Client: My target is a phage tail protein from Aeromonas caviae, possibly one domain of it: MNTLALYFSATTGGFYDHRIHQTIPDDAKLLSDDEYHKKLSELSIGSMNNAYTGEIEYLLINAIAEADHQIFIIKPAVDGGYAKPDHIKMLADWQRYRYELVLMQESPGWPESPQWPQQPEAII

My starting binder is a nanobody: QVQLQESGGGLVQAGGSLRLSCAASGSISSRSLMGWYRQAPGKQREFVAISGTAPSYIAGSVKGRFTISRDNAKNTVYLQMNSLEPEDTAVYYCNVRRGLASYWGQGTQVTVSA

A model of the two together, with the target as the first chain:
Amino acid sequence: MNTLALYFSATTGGFYDHRIHQTIPDDAKLLSDDEYHKKLSELSIGSMNNAYTGEIEYLLINAIAEADHQIFIIKPAVDGGYAKPDHIKMLADWQRYRYELVLMQESPGWPESPQWPQQPEAII
Amino acid sequence: QVQLQESGGGLVQAGGSLRLSCAASGSISSRSLMGWYRQAPGKQREFVAISGTAPSYIAGSVKGRFTISRDNAKNTVYLQMNSLEPEDTAVYYCNVRRGLASYWGQGTQVTVSA
């Protein structure tokens, strides 16, 4: 599931969420669910590079989608003040993980030698 | 946690077809990625095809000859291989992912004779 609250900045190449980020770039634009999925696909096709870009970017899209799913499940309970204590940490871990994934296409070694962040444990 | 059972490999003449199956059991959902990789003798394992919630992606070297499909009710992924060539000879491995967590099958041999 994708959240409608996501912004995208062409300047930084990143996705932003008011609920997580205190500030977002001035050029960031709010995305619809369709625009979010389209932008993810565009970013995964990135440079003129060869076969490595297809599989690795497909994995990145799905890793971000899994992180979005986990955050979607956990965050309402945390925001509502009734989450279990370990779920508060779990939310933070998933949010940090998602942020790191969004930045991967600008990281050294991308896409030939991606340095994947460690995936947190899933709530479900 | 996830157990994978590949089937459908074998010996086939060039130009022939095979259909590989991989049934997954355990902690798996319709959100899981299911895919195929292959490894020919003396070569590195290479990506073949992957299926998830997004449209399937197929390696360029087999695009147009291989297709991937999935039956979520049976947690099974299929690889239809048409117009097989001797260069397709390899052990084919099923792979299942949830996010980046990854599980591999033991592989099934495909041999394509000239």

Where does it sit?

Consultant: Mainly along a target helix bearing Glu55, Tyr58, Leu59, Asn62 and Glu66, with CDR3 reaching toward target Tyr97 and Trp116. Numbering is sequential along each chain, not an antibody scheme. All structures and outcomes here are computed predictions and may not reflect real binding. Each mutant is built on and compared with the working design, the best so far.

Client: Binder Ile58, in CDR2, has no lasting target contact. Is the I58Y mutant a stronger binder?

Consultant: No, it's predicted to be weaker. It has no reliable placement, and the contacts don't explain why.

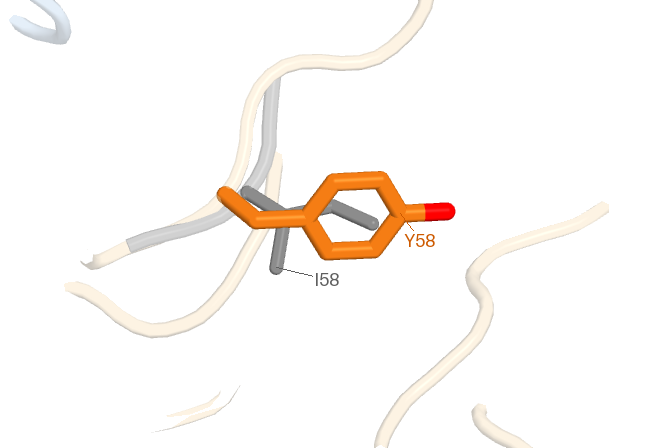
I58Y on the earlier pose, old side chain gray and new orange, with no target residue (blue in close-ups) near enough to draw. These views use one predicted model apiece and draw its polar contacts as dashes; the text goes by what most predictions agree on, which may be fewer bonds.

Client: Binder Leu33 in CDR1 and Ala54 and Tyr57 in CDR2 all lie against target Tyr58. Any binding penalty from L33F+A54P+Y57N?

Consultant: Yes, a predicted penalty, with an uncertain pose. Packing around that tyrosine probably suffers, though no single mutation can be blamed.

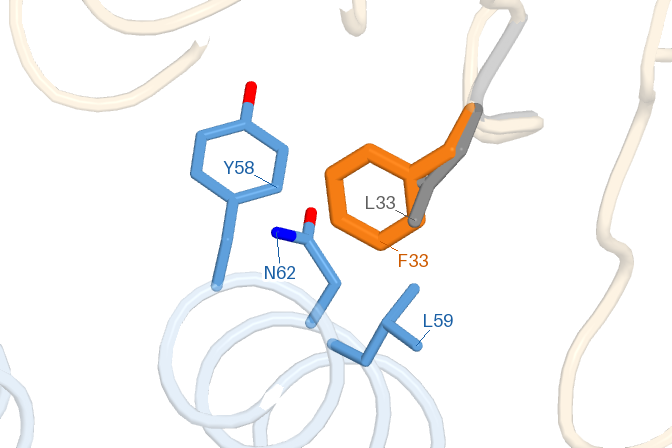
L33F on the earlier pose, beside target Tyr58, Leu59 and Asn62.

Client: Binder Leu100, in CDR3, rests on target Ala63, Tyr97 and Trp116. Characterise the binding outcome of L100V.

Consultant: Impaired binding is expected, and the placement is unclear. The shorter valine may not reach that hydrophobic patch.

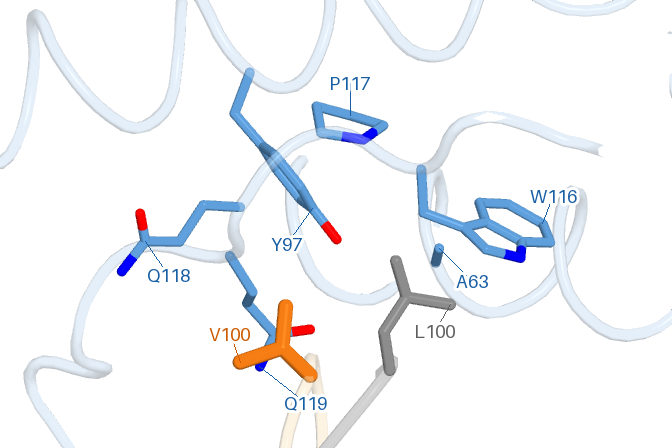
L100V on the earlier pose, near target Ala63, Tyr97 and Trp116.

Client: Binder Ser51 grazes target Tyr58, and binder Gly52 hydrogen-bonds to it through the backbone. Changing both along with Leu100, does S51H+G52L+L100Q leave affinity intact?

Consultant: No, predicted affinity drops sharply, leaving no dependable pose. Bulk may crowd CDR2, or polar glutamine may suit the hydrophobic patch poorly.

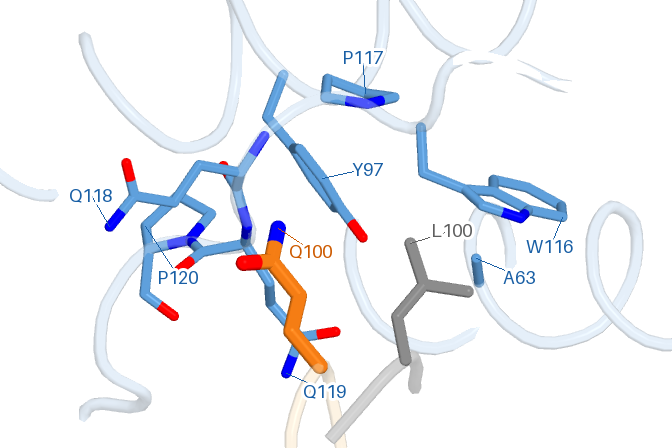
L100Q on the earlier pose, near target Ala63, Tyr97 and Trp116.

Client: The backbones of binder Ala54 and Pro55 also bond to target Tyr58. Weaker or stronger: the binder with A54V+P55R+L100W?

Consultant: Much stronger in the prediction, so this becomes the working design. The pose shifts. Binder Trp100 packs against target Leu59, Ala63 and Trp116, and hydrogen-bonds to target Tyr97 and the Pro117 backbone. Binder Val54 meets target Tyr58, Ile61 and Asn62, while binder Arg55 reaches target Asn50 and Tyr52. Binder Arg98 loses its salt bridge to target Glu66. Tryptophan plausibly helps by combining a broad ring with a hydrogen-bond donor, but the three mutations share the credit.

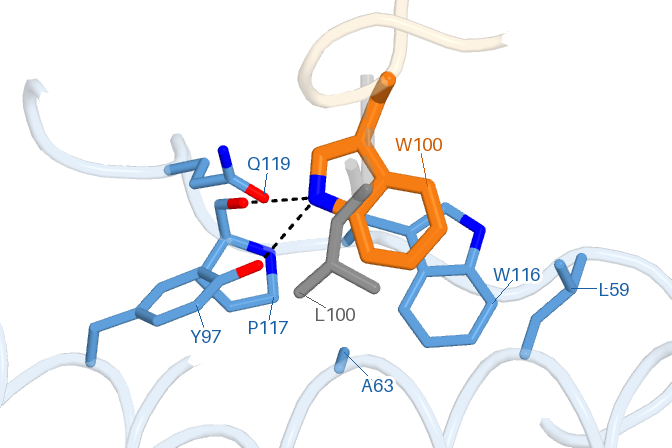
L100W among target Leu59, Ala63, Tyr97, Trp116 and Pro117.

Client: Binder Arg31 in CDR1 and Arg97 in CDR3 form salt bridges with target Glu66 and Glu55 respectively; binder Ser56 skims target Tyr52 and Tyr58. Does R31S+S56R+R97L improve binding?

Consultant: No, it makes predicted binding far worse, with no settled pose. Depriving both glutamates of their partners is a likely cause.

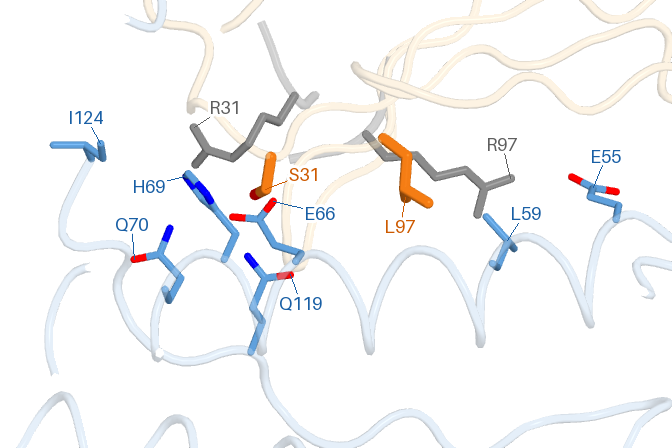
R31S and R97L on the earlier pose, with target Glu55, Leu59, Glu66 and His69.

Client: Binder Ile50 and Tyr57 press on target Tyr58, and binder Gly99 brushes target Gln119. Is the I50M+Y57H+G99S mutant stronger?

Consultant: No, it's modelled as much weaker and cannot be placed reliably. Flexible methionine and smaller, more polar histidine may enclose that target ring less well.

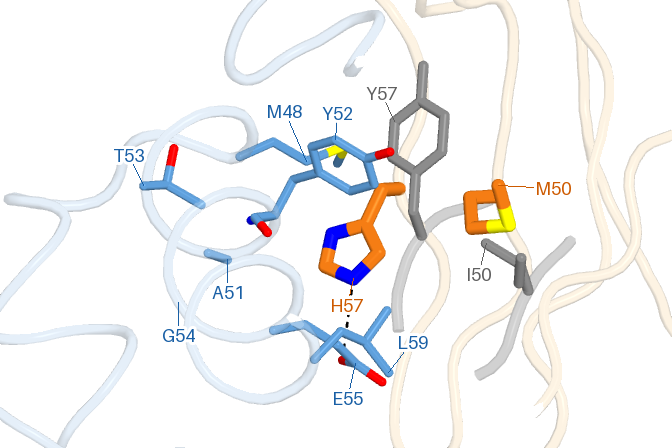
Y57H and I50M near target Tyr52, Gly54, Glu55 and Leu59.

Client: Binder Leu33 touches target Tyr58, Leu59 and Asn62, and binder Arg55 lies against target Asn50. With Gly99 changing too, any penalty from L33V+R55Y+G99Y?

Consultant: Yes, a large computed penalty, and the pose is doubtful. The new tyrosines may be hard to accommodate, especially where glycine allows the loop to bend.

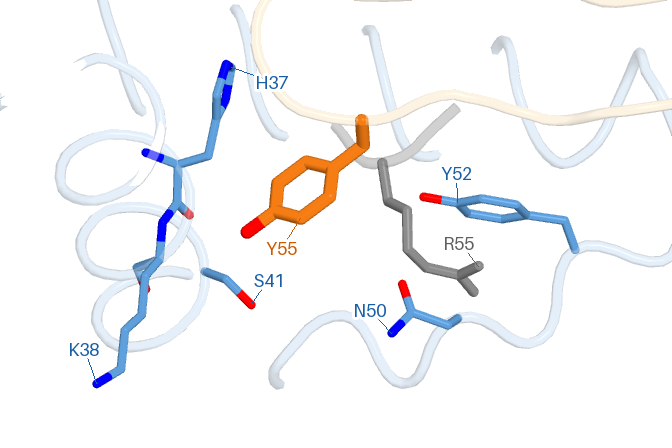
R55Y on the earlier pose, near target His37, Asn50 and Tyr52.

Client: Return to binder Leu33, against the central helix, and the lightly engaged Ser56. Characterise the outcome of L33F+S56T.

Consultant: Severely impaired binding is predicted, without a trustworthy pose. Both mutants containing Phe33 lose ground, suggesting crowding, though neither isolates it.

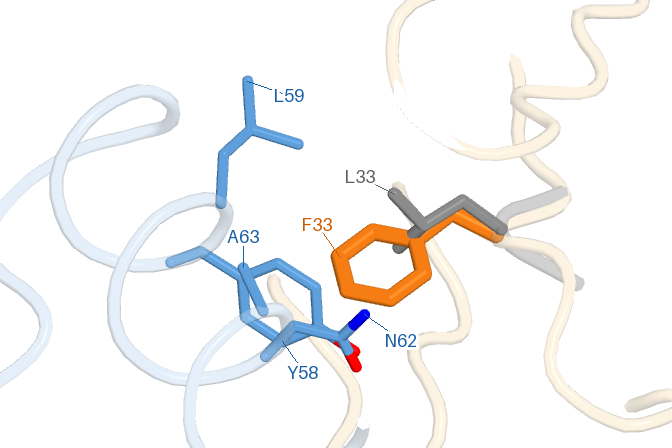
L33F on the earlier pose, beside target Tyr58, Leu59, Asn62 and Ala63.

Client: Binder Thr53, in CDR2, touches target Leu40 and Ala65 and hydrogen-bonds to target Glu66. With Leu33 also changing, does L33V+T53I leave affinity intact?

Consultant: No, predicted affinity actually increases, making this the working design. Binder Ile53 packs against target Leu40, Ala65 and Glu66, giving up the hydrogen bond to that glutamate. Binder Val33 makes only slight contact, while binder Ile50 gains target Leu59. A more hydrophobic residue 53 may suit that surface, but the two effects aren't separated.

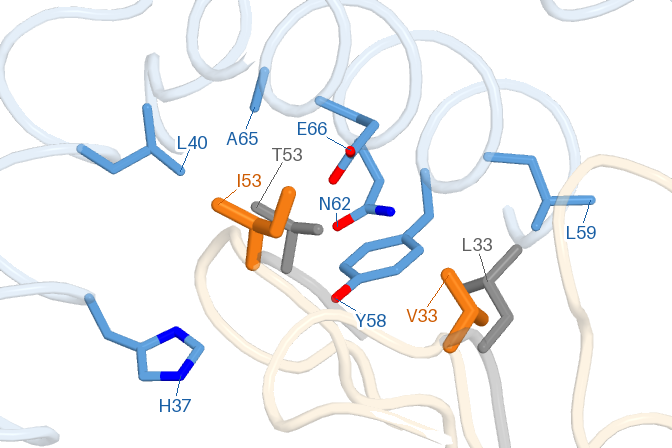
T53I and L33V with target Leu40, Leu59, Asn62, Ala65 and Glu66.

Client: Binder Ser56 now just grazes target Tyr58. Weaker or stronger with S56P?

Consultant: Stronger, by prediction, and it joins the working design. Proline itself makes little contact, but the pose shifts. Binder Ile53 leaves target Leu40, binder Ile53 and Arg55 pair backbone to backbone with target Leu4, and binder Val54 packs against that leucine. Proline restricts the backbone, so it may hold CDR2 in a shape that fits the target's N-terminal segment.

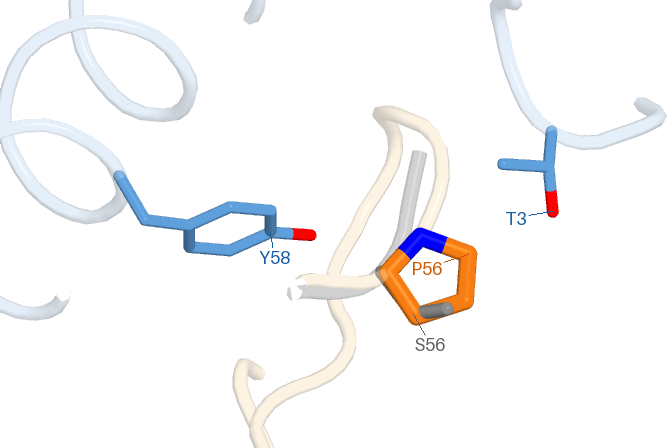
S56P near target Thr3 and Tyr58, with the old binder laid onto the new pose.

Client: Binder Arg55 now also lies against target Ala5 and Tyr36 and bonds to the backbones of target Ala5 and Leu31. Does R55Q improve binding?

Consultant: No, it makes computed binding worse. The pose moves, binder Gln55 bonds through its backbone to target Tyr52, and CDR2 lets go of target Leu4. Arginine's reach and hydrogen-bond donors probably help secure that arrangement.

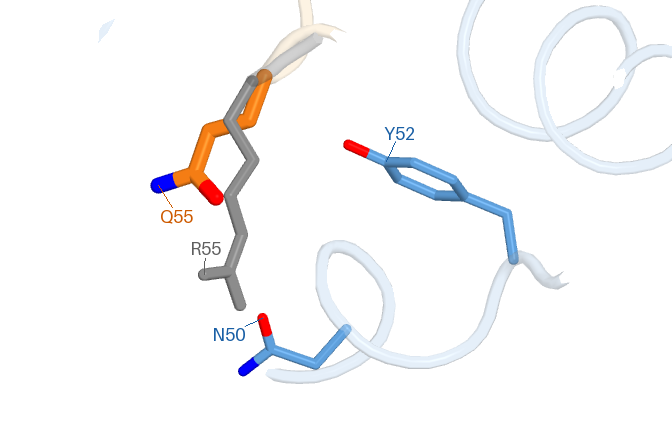
R55Q near target Asn50 and Tyr52, with the old binder laid onto the new pose.

Client: Binder Arg31 engages target Glu66 and His69, while binder Ile53 sits among target Leu4, Ala65 and Glu66. Is the R31H+I53M mutant stronger?

Consultant: No, it's expected to bind about as well, so the working design stays. Binder His31 lacks the salt bridge, but binder Met53 keeps isoleucine's contacts and adds target His69. A gain may be offsetting a loss.

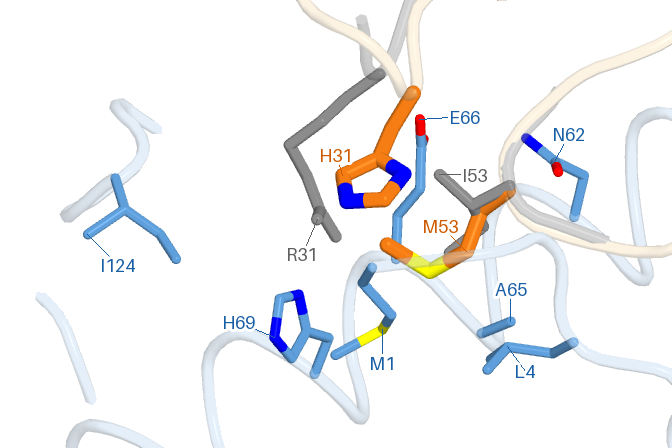
I53M and R31H with target Leu4, Ala65, Glu66 and His69.

Client: Take that same Arg31 alone, with its bridge to target Glu66. Any binding penalty from R31S?

Consultant: Yes, a heavy predicted penalty. Binder Ser31 hydrogen-bonds to target Glu66, but the salt bridge and the contact with target His69 go, and binder Ile53 and Val54 lose target Leu4. Since histidine is tolerated alongside Met53, charge may be only part of it; covering target His69 and retaining Leu4 may matter too.

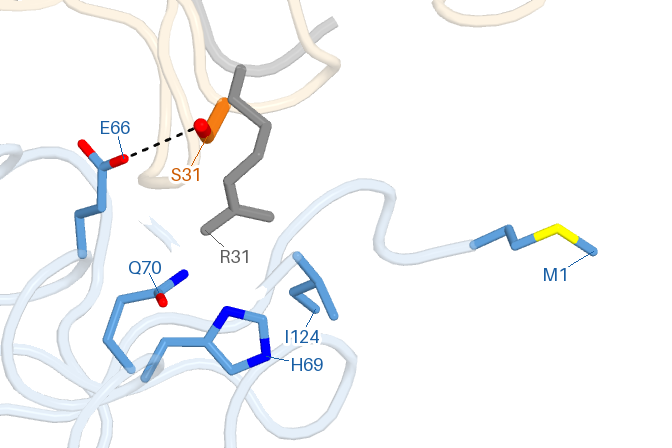
R31S near target Glu66, His69 and Ile124.

Client: Now binder Ile53 alone, between target Leu4 and the central helix. Characterise the outcome of I53V.

Consultant: Impaired binding in the model. The pose shifts, and binder Val53 keeps only its backbone bond to target Asn62. Valine seems too short to span a gap that isoleucine and methionine both fill.

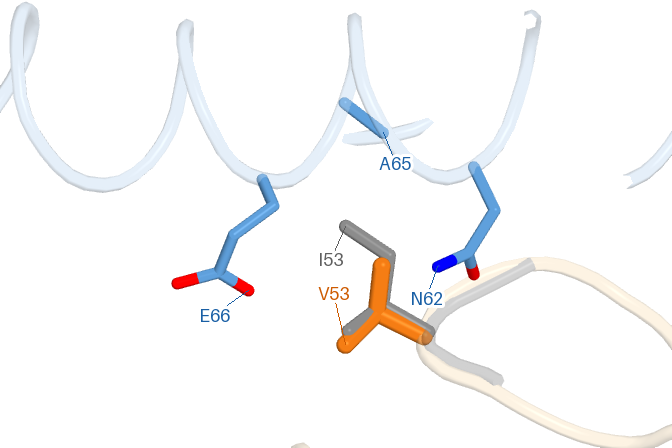
I53V near target Asn62, Ala65 and Glu66, with the old binder laid onto the new pose.

Client: Binder Pro56 lightly brushes target Thr3, Tyr36, His37 and Tyr58. Does P56F leave affinity intact?

Consultant: No, expected affinity drops. In a shifted pose, binder Phe56 bonds through its backbone to target Tyr52, and binder Ile53 trades target Leu4 for Leu40. This resembles the serine version, supporting the idea that proline acts through loop shape.

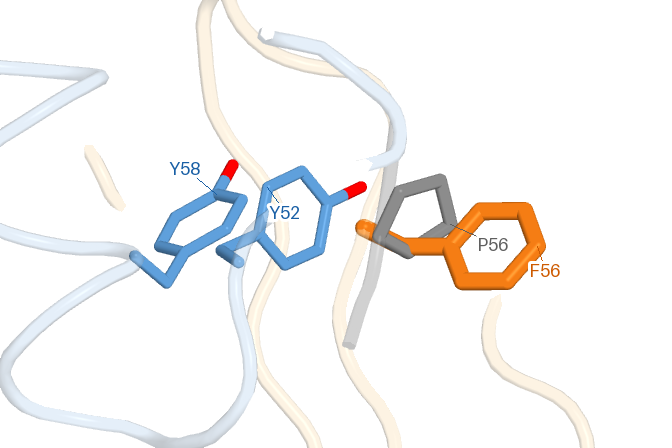
P56F near target Tyr52 and Tyr58, with the old binder laid onto the new pose.

Client: Binder Gly52 still makes its backbone bond to target Tyr58. Weaker or stronger with G52K?

Consultant: Far weaker, as predicted by the model, with no credible placement. There may be no room for a long side chain, which would also fit the earlier mutant carrying leucine here.

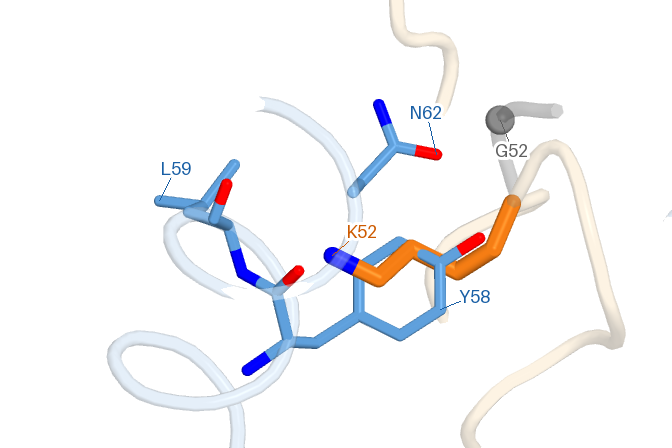
G52K on the earlier pose, beside target Tyr58, Leu59 and Asn62.

Client: Binder Val54 nestles among target Leu4, Leu6, Tyr58 and Asn62. Binder Ser51 skims target Tyr58, and binder Arg97 pairs with target Glu55. Does S51T+V54D+R97G improve binding?

Consultant: No, modelled binding is far worse and the pose unresolved. Burying aspartate among leucines and removing a salt bridge could each be costly.

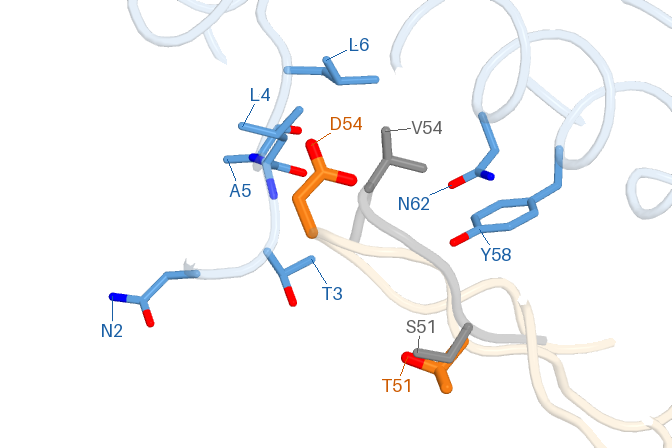
V54D and S51T on the earlier pose, near target Leu4, Leu6, Tyr58 and Asn62.

Client: Besides pairing with target Glu55, binder Arg97 leans on target Leu59. Is the R97W mutant a stronger binder?

Consultant: No, it's predicted to be much weaker, with no firm pose. Tryptophan is bulky and uncharged. Mutants with leucine or glycine here also fare badly, consistent with a need for the salt bridge.

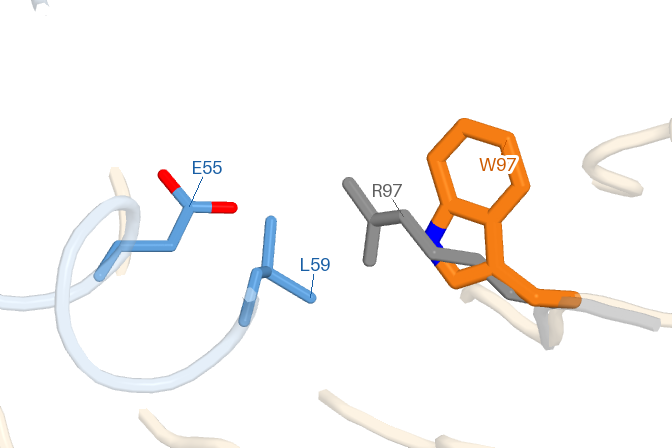
R97W on the earlier pose, beside target Glu55 and Leu59.

Client: Which design comes out best overall?

Consultant: The one carrying L33V+T53I+A54V+P55R+S56P+L100W, predicted to bind far better than the start, with a confidently modelled interface: QVQLQESGGGLVQAGGSLRLSCAASGSISSRSVMGWYRQAPGKQREFVAISGIVRPYIAGSVKGRFTISRDNAKNTVYLQMNSLEPEDTAVYYCNVRRGWASYWGQGTQVTVSA

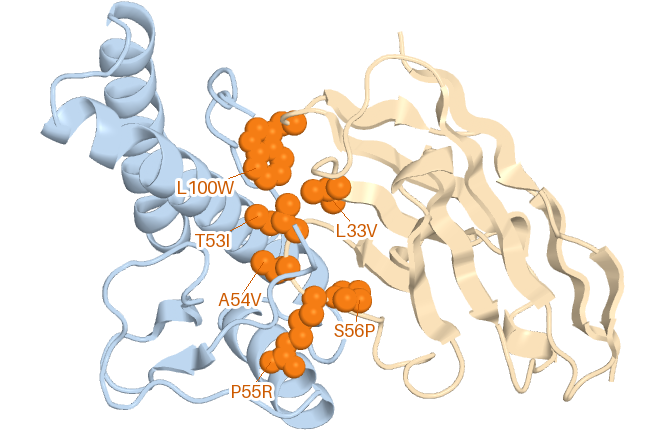
The final complex, target pale blue and binder pale orange, with side chains that differ from the start as orange spheres.

Client: So what does this target want from a binder?

Consultant: The predictions favor hydrophobic packing along the central helix, flanked by positive charges: binder Arg97 for target Glu55, and binder Arg31 for target Glu66 and His69. At binder position 100, the favored design has a large aromatic that can hydrogen-bond beside target Tyr97 and Trp116.

In the binder's CDR2, they favor Ile50 and Tyr57 around target Tyr58, glycine at 52, a hydrophobic side chain longer than valine at 53, a compact hydrophobic one at 54, arginine at 55 and proline at 56. Together these appear to let the loop pair with target Leu4. The framework takes part too, although no mutant tests it: binder Tyr37 and Phe47 meet target Glu55, and binder Lys63 bridges to target Asp33 and Asp34.

On the binder, the predictions argue against bulk at 52, serine at 31, shortening 53 or 55, and replacing Pro56 or Arg97. Phenylalanine at 33 and aspartate at 54 also look unfavorable, though that evidence comes only from combined mutations.